Student: Which surface of the target does this binder cover? The target is a DUF6883 domain-containing protein from Methylobacterium, and the binder is a 70-residue minibinder.

Target sequence: MRDRVPPRIVPPAKLTDYLLRLDHPVGGSKAAFFQALGFSDSHLDVITAALIAHPDHNPVAEIERDRWGTRCVVRCRIRTPDGRDPCILTVWIVPPNETDVRLVTAYPDELR

Starting binder: QTYDEKVIKILENLKSPYDKMDIMLDVIIANGGYKKVMKKMSKKLRKILKKLYKMFKNSKIFKIFLKILQ

Computed backbone of the complex, before any changes:
């Protein structure tokens, strides 16, 4: 039974304060990557839906458990507004005392 | 407020070491590699990043990210 997944959460602050923040002191180039694909900090629902769907359309590449929780990596194609649908990595975590799956990061997977 | 102080505050606001790993990887990428980071950053930030790097260097997930950087 592989259709049932716990709710996936993309914390809004991770989007506004980091992944889409062009002037972020550390992550600005990552933000430029996502905005160039047509994601906008004016429509967080669009990037949220795309990230939440990423594990539905792609296999889990790696699972790792430790004292900080269960983490998984999902690779490749993400649906994007500009239609390029490039490869990314998304990393998700279920912390030890929680049931929700939370986005840790989304990162470009080398080539577009 | 300096770059290092901004990064330290970001890291201190995060609860999970895995969330901190995301920031560490971006710092490493932005600054041209772990060795260059260790040469450039303040003593306080280097201490924090060294601890995180040591914690994750054998992680399967961390190794995937290291391959992307190369």
């Amino acid at each position: 039974m592989r259709d049932r997944v716990p709710p996936r959460i993309v914390p809004p602050a991770k989007l506004t304060d980091y992944l889409l923040r062009l002037d972020h002191p550390v992550g600005g180039s990552k933000a430029a990557f996502f905005q160039a694909l047509g994601f906008s900090d004016s429509h967080l629902d669009v990037i949220t839906a795309a990230l939440i769907a990423h594990p539905d359309h792609n296999p889990v590449a790696e699972i790792e458990r430790d004292r900080w929780g269960t983490r998984c990596v999902v690779r490749c194609r993400i649906r994007t507004p500009d239609g390029r649908d490039p490869c990314i990595l998304t990393v998700w975590i279920v912390p030890p005392n929680e049931t929700d799956v939370r986005l840790v990061t989304a990162y470009p997977d080398e080539l577009r | 407020q300096t770059y290092d102080e901004k990064v330290i505050k970001i890291l201190e606001n995060l609860k999970s070491p895995y969330d901190k790993m995301d920031i560490m990887l971006d710092v490493i990428i932005a600054n041209g590699g772990y060795k260059k980071v260790m040469k450039k950053m303040s003593k306080k930030l280097r201490k924090i990043l060294k601890k995180l790097y040591k914690m994750f260097k054998n992680s399967k997930i961390f190794k995937i990210f290291l391959k992307i950087l190369q």

Tutor: Its helices lie across a set of target strands and the neighboring loops, a surface that mixes nonpolar and charged side chains. All structures and outcomes here are computed, so experiments might tell a different story.

Student: The first trial is Ser59Arg, in the binder loop before helix 5. What happens?

Tutor: Predicted affinity is about the same. Serine hydrogen-bonds to target Glu64. Arginine rests against Glu64 and forms a salt bridge with target Asp66, but also approaches the target's positive Arg71, so attraction and repulsion may cancel. The starting binder remains the best design so far.

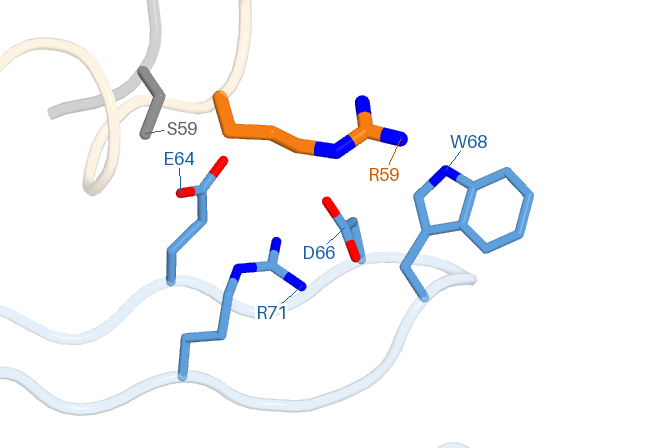
Ser59Arg near target Glu64, Asp66 and Arg71, with the old side chain gray, the new one orange and target residues blue. Here and below, any dashes link polar atoms that lie close in one sampled model; some don't hold up in repeat predictions, and the text doesn't count them.

Student: What about Lys6Phe, in helix 1?

Tutor: Predicted binding is essentially unchanged. Lysine already lies against target Pro25, and phenylalanine keeps that contact while reaching target His24. Covering more of this loop brings no evident benefit, and the mutation is not kept.

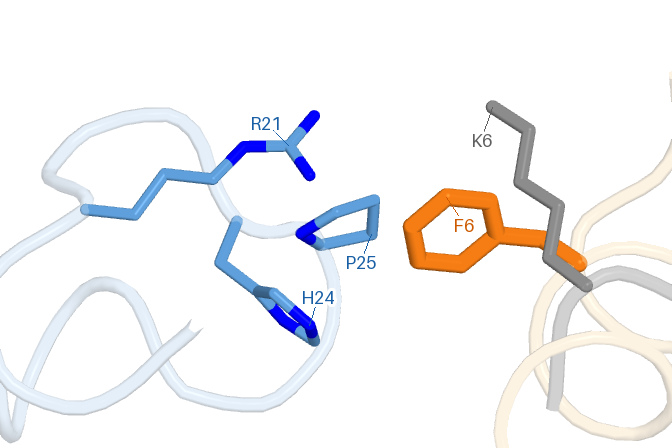
Lys6Phe beside target Arg21, His24 and Pro25.

Student: How do Asp19Trp and Asp22Leu fare together in helix 2?

Tutor: They are predicted to destabilize the complex and are dropped. Binder Asp19 only grazes target Lys14 and Val104, but binder Asp22 forms a salt bridge with target Lys30 and a hydrogen bond to target Thr105. Leucine can make neither, which may contribute. However, the variant cannot be placed reliably on the target, and either mutation could be responsible.

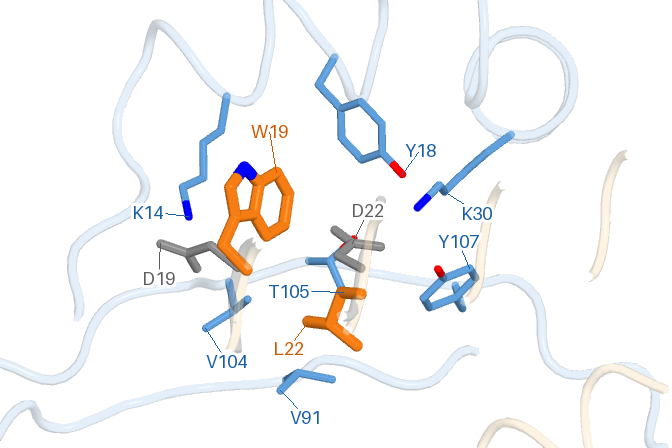
Asp19Trp and Asp22Leu with target Lys14, Lys30, Val104 and Thr105.

Student: And Val7Tyr in helix 1 with Asp26Met in helix 2?

Tutor: Predicted affinity hardly moves, so neither is kept. Binder position 7 touches target Val26 with either side chain. Methionine gives up aspartate's hydrogen bond to target Tyr18 and salt bridge with target Lys30, lying instead against the target's Val26, Lys30 and Tyr107. Nonpolar contact may make up for the lost polar bonds.

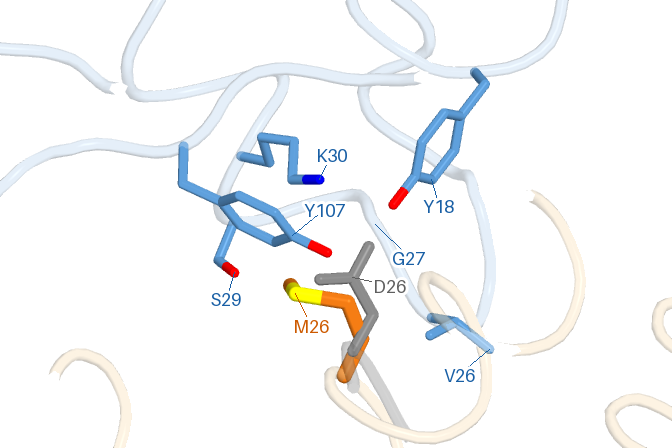
Asp26Met among target Tyr18, Val26, Lys30 and Tyr107.

Student: What comes of Asp22Trp in helix 2 with Phe65Asn in helix 5?

Tutor: Predicted binding is weaker, and the pair is set aside. Binder Phe65 sits on a largely nonpolar patch of target Leu89, Val91, Thr105 and Tyr107. Asparagine may be too polar for it, while tryptophan cannot replace the salt bridge at binder position 22. Both explanations are tentative, since no dependable bound arrangement emerges.

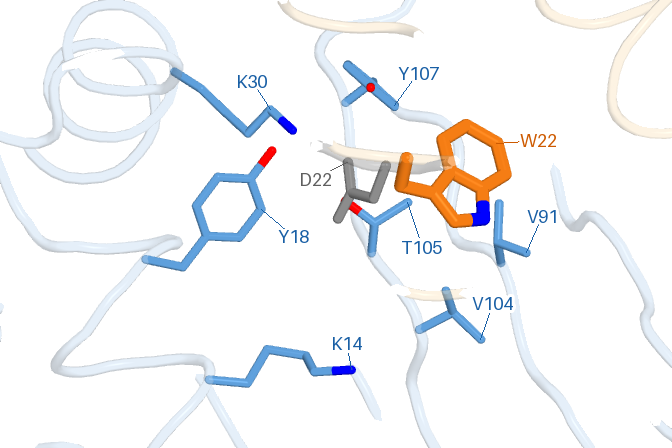
Asp22Trp near target Tyr18, Lys30 and Thr105.

Student: The next trial pairs Ile61Val with Phe65Ile, both in helix 5. What is the result?

Tutor: Predicted affinity is higher, making this the best design so far. Binder Ile61 touches target Glu64, Arg71 and Val73; valine keeps the Val73 contact and makes a backbone hydrogen bond to Glu64. Isoleucine at 65 retains target Val91 and Tyr107. Binder Leu25 and Leu69 now reach Tyr107 too, and binder Ile68 meets target Arg75. Smaller side chains may let the helix settle more comfortably on the strands. Both mutations carry forward, though their effects cannot be separated.

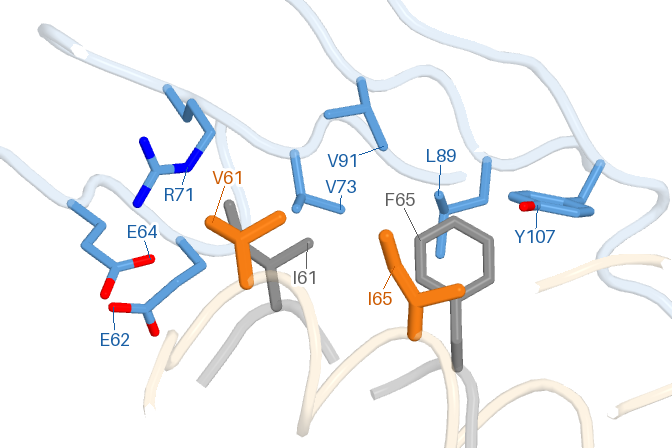
Ile61Val and Phe65Ile against target Glu64, Val73, Val91 and Tyr107.

Student: On that design, what do Lys54Asn in helix 4 and Leu69Val in helix 5 do?

Tutor: They leave predicted binding about where it is. Binder position 54 has no persistent target contact with either residue. The shorter valine loses leucine's contact with target Tyr107, with no apparent net cost to the pair. This variant is not adopted.

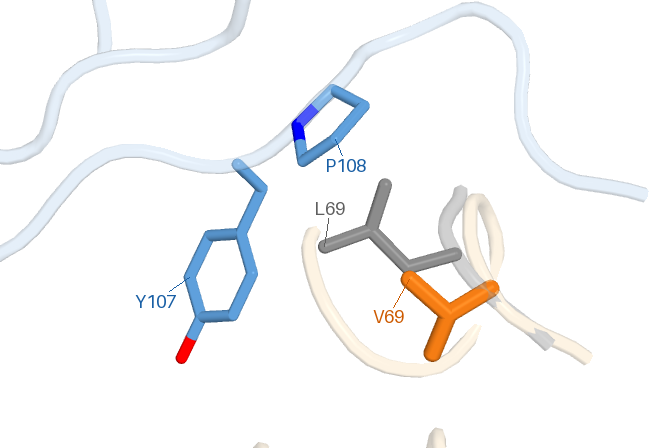
Leu69Val beside target Tyr107 and Pro108.

Student: How about Pro17Trp and Ile23Leu, in helix 2?

Tutor: Predicted affinity is similar, and neither carries forward. Proline only brushes target Trp68, whereas tryptophan lies against it and target Ile93. Leucine touches target Tyr18 and Val26 just as isoleucine does. The binder's own Tyr18 loses contact with Trp68, so the new ring may simply trade one contact for another.

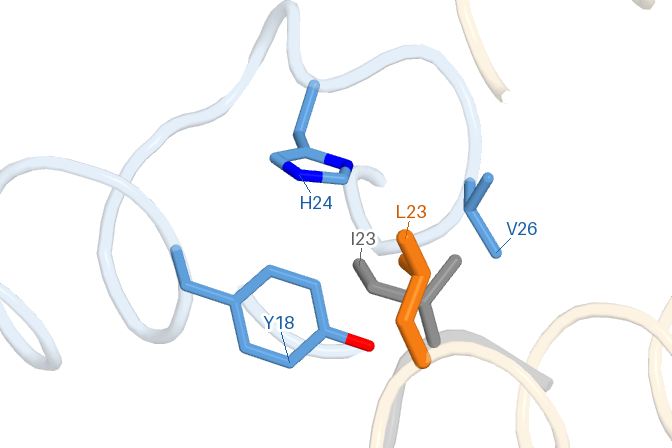
Ile23Leu near target Tyr18, His24 and Val26.

Student: What if Ile29Lys, in helix 2, accompanies Lys54Asn?

Tutor: That pair is predicted to stabilize the complex, and both join the best design so far. The contacts do not explain why. Binder position 29 exchanges a glancing contact with target Tyr107 for one with target Leu111, position 54 still has no lasting partner, and binder Ile68 loses target Arg75. Neither mutation appears alone, so neither can claim the gain.

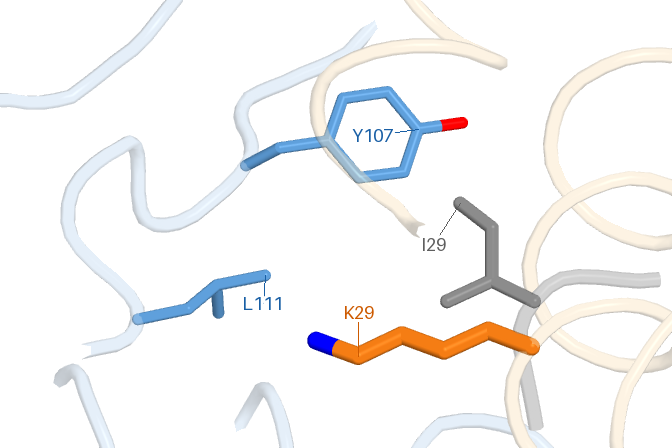
Ile29Lys with target Tyr107 and Leu111.

Student: What follows from Tyr3Phe, in helix 1, with Asp22Val?

Tutor: There is little change in predicted affinity, and the pair is not kept. In the best design so far, Asp22 forms salt bridges with target Lys14 and Lys30 and hydrogen bonds to target Thr105 and Tyr107. Valine merely rests against target Tyr18 and Thr105. Meanwhile, phenylalanine engages target Pro25 and Val26 more fully than tyrosine does, which might offset a loss at 22.

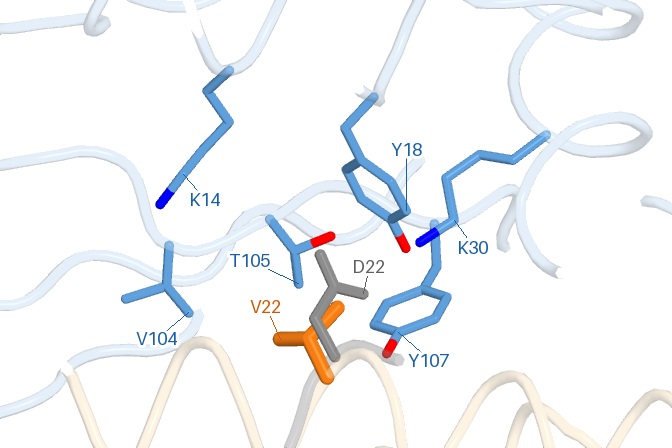
Asp22Val among target Lys14, Tyr18, Lys30 and Thr105.

Student: And Ile10Trp in helix 1 with Ile64Lys in helix 5?

Tutor: Predicted binding is much weaker, so both isoleucines stay. At binder position 10, tryptophan touches target His24 in place of Pro25, and binder Lys6 loses Pro25 as well. Lysine at 64 keeps the contact with target Glu62 but brings positive charge close to target Arg75. Repulsion, a disturbed fit on the loop, or both could be responsible.

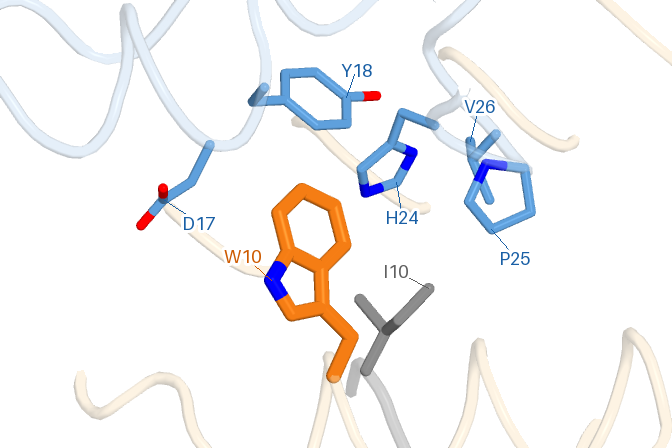
Ile10Trp beside target His24, Pro25 and Val26.

Student: How does Met21Leu, in helix 2, fare with Ile65Phe?

Tutor: Predicted affinity is lower, and the pair is dropped. Leucine loses methionine's faint contact with target Val104. Phenylalanine regains target Leu89 and Thr105, but target Tyr107 loses its hydrogen bond with binder Asp22 and its contact with binder Leu25. The ring may gain contact at its neighbors' expense, although this trial does not isolate it.

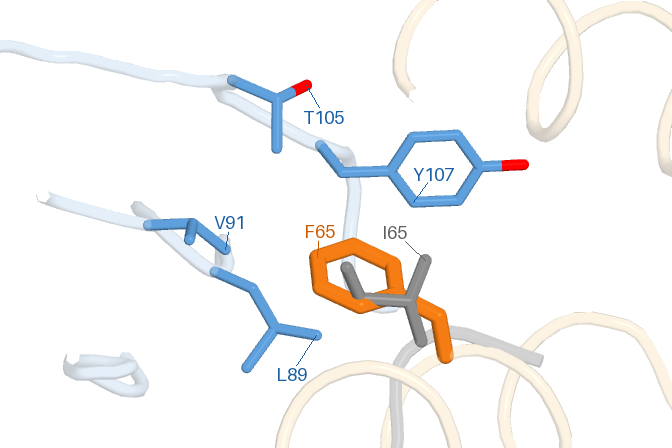
Ile65Phe against target Leu89, Val91, Thr105 and Tyr107.

Student: What about Lys6Leu with Pro17Trp?

Tutor: Predicted binding is far weaker, and neither is retained. Binder Lys6 lies against target Pro25 and binder Pro17 against target Trp68, but the variant's placement is too uncertain to say what replaces those contacts. Earlier variants tolerate phenylalanine at 6 or tryptophan at 17, so the size of this loss is unexplained.

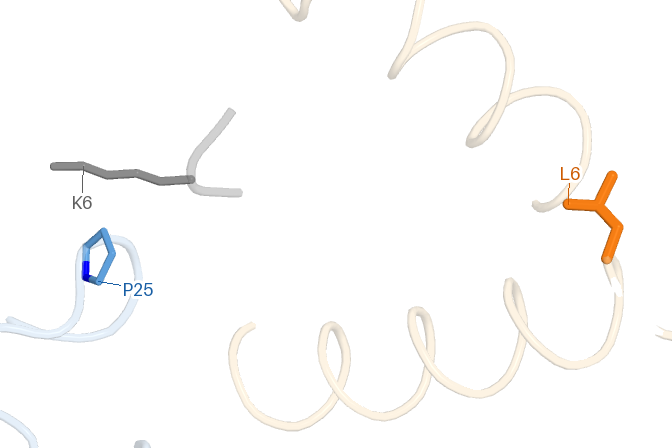
Lys6Leu beside target Pro25, with the variant superimposed on the earlier design's bound position.

Student: What does Ile65Tyr do alone?

Tutor: It is predicted to destabilize the complex greatly. Tyrosine hydrogen-bonds to target Thr105 and still touches target Tyr107, but gives up target Val91. Binder Asp22 and Leu25 again lose their links to Tyr107. Together with the phenylalanine results, this suggests that an aromatic ring fits here less well than a compact aliphatic side chain. Isoleucine stays.

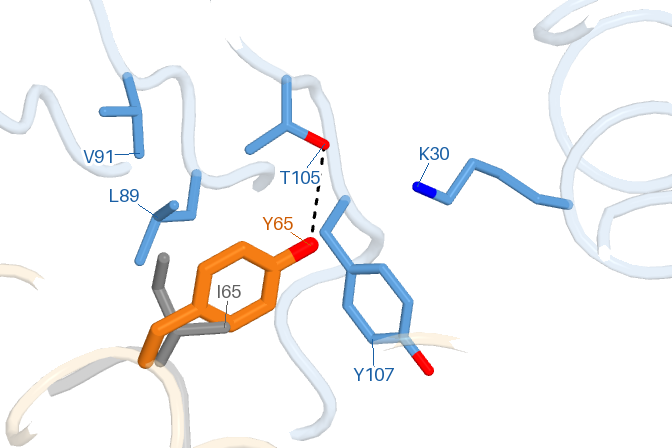
Ile65Tyr near target Val91, Thr105 and Tyr107.

Student: And Asp22Lys by itself?

Tutor: Predicted affinity is much lower, so aspartate remains. Lysine touches target Tyr18, Val104 and Thr105, but forfeits the salt bridges with target Lys14 and Lys30 and the hydrogen bonds to target Thr105 and Tyr107. Its positive charge also sits near Lys14. Since neutral valine is tolerated in one pairing, repulsion or extra length probably matters beyond the lost bonds.

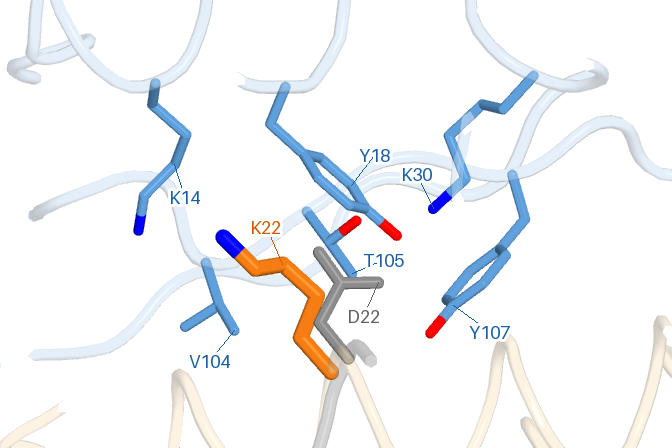
Asp22Lys among target Lys14, Tyr18, Lys30 and Thr105.

Student: What happens with Asp22Leu and its neighbor Ile23Tyr?

Tutor: The pair makes predicted binding far weaker and is rejected. No trustworthy bound structure emerges, so the new contacts are unknown. Leucine cannot supply aspartate's polar bonds, and tyrosine may be too bulky where binder Ile23 meets target Tyr18 and Val26. Both variants carrying Asp22Leu fare poorly, but each includes a second mutation.

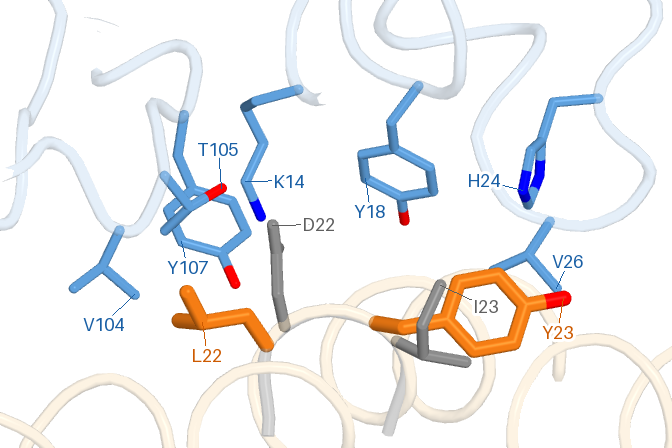
Asp22Leu and Ile23Tyr near target Lys14, Tyr18, Val26 and Thr105, with the variant superimposed on the earlier design's bound position.

Student: How does Met21Tyr fare?

Tutor: It is predicted to destabilize the complex, so methionine stays. Tyrosine makes fuller contact with target Val104, but binder Pro17 loses target Trp68, and binder Tyr18 loses its hydrogen bond and close contact with target Arg71. The ring may shift the start of helix 2, costing more than the new contacts return.

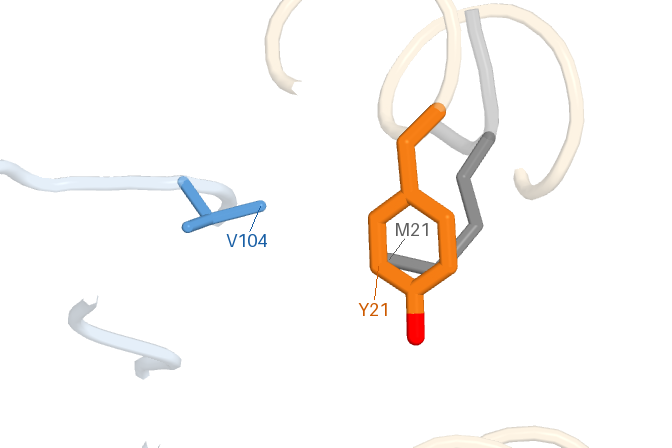
Met21Tyr beside target Val104.

Student: What about Asp26Glu?

Tutor: Predicted binding is stronger, and this becomes the best design so far. Glutamate keeps the salt bridge with target Lys30 and also lies against that lysine and target Val26. It gives up the hydrogen bond to target Tyr18, which binder Asp22 takes over while losing its salt bridge with target Lys14. The extra methylene may improve the fit while preserving the negative charge.

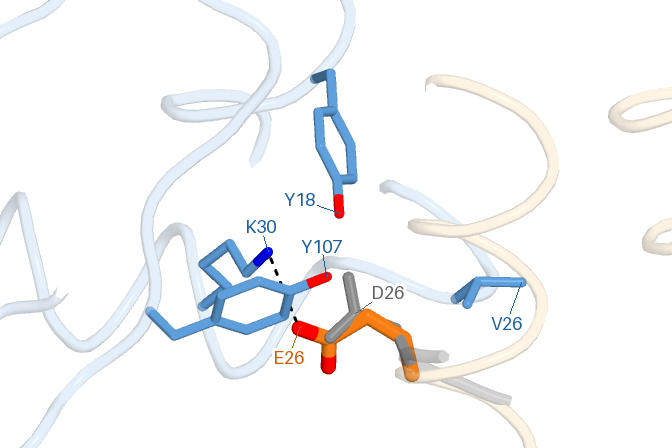
Asp26Glu among target Tyr18, Val26, Lys30 and Tyr107.

Student: Which design ranks highest overall?

Tutor: That one, carrying Asp26Glu, Ile29Lys, Lys54Asn, Ile61Val and Phe65Ile. Its predicted affinity is far higher than the starting binder's, and its interface is modelled with confidence.

Final binder: QTYDEKVIKILENLKSPYDKMDIMLEVIKANGGYKKVMKKMSKKLRKILKKLYNMFKNSKVFKIILKILQ

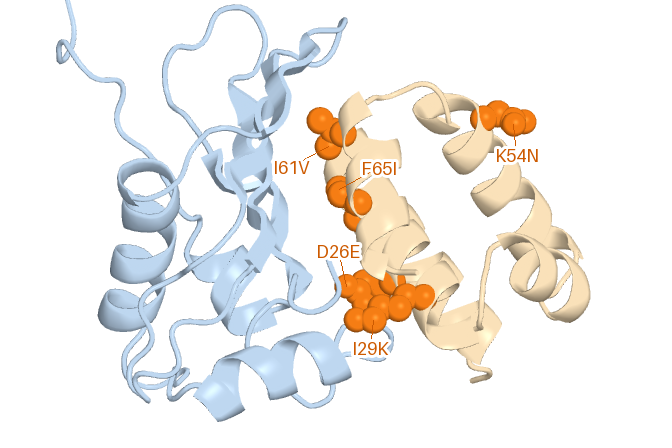
The whole final complex, with the target pale blue, the binder pale orange and side chains that differ from the start as orange spheres.

Student: So what does this target want from a binder?

Tutor: The predictions favor acidic side chains on helix 2 facing the target's lysines. Binder Asp19 pairs with target Lys14, while binder Asp22 and Glu26 pair with target Lys30, and Asp22 also hydrogen-bonds to target Tyr18, Thr105 and Tyr107. The binder's Tyr18, never varied here, lies against target Trp68 and Ile93 and hydrogen-bonds to target Asp66 and Arg71.

Around these, the predictions favor modestly sized nonpolar side chains: binder Ile10, Ile23 and Val27 on the target's Pro25 and Val26 loop, binder Val61 on target Val73, and binder Ile65 and Leu69 on target Tyr107. Binder Lys29 and Asn54 are favored as a pair, for no clear structural reason.

They disfavor lysine at binder position 22 and tyrosine at 21 or 65. Less certainly, because those mutations come in pairs, they disfavor leucine or tryptophan at 22, phenylalanine or asparagine at 65, tryptophan at 10 and positive charge at 64. A larger side chain that adds a contact can still lower predicted affinity, perhaps by disturbing the contacts of its neighbors.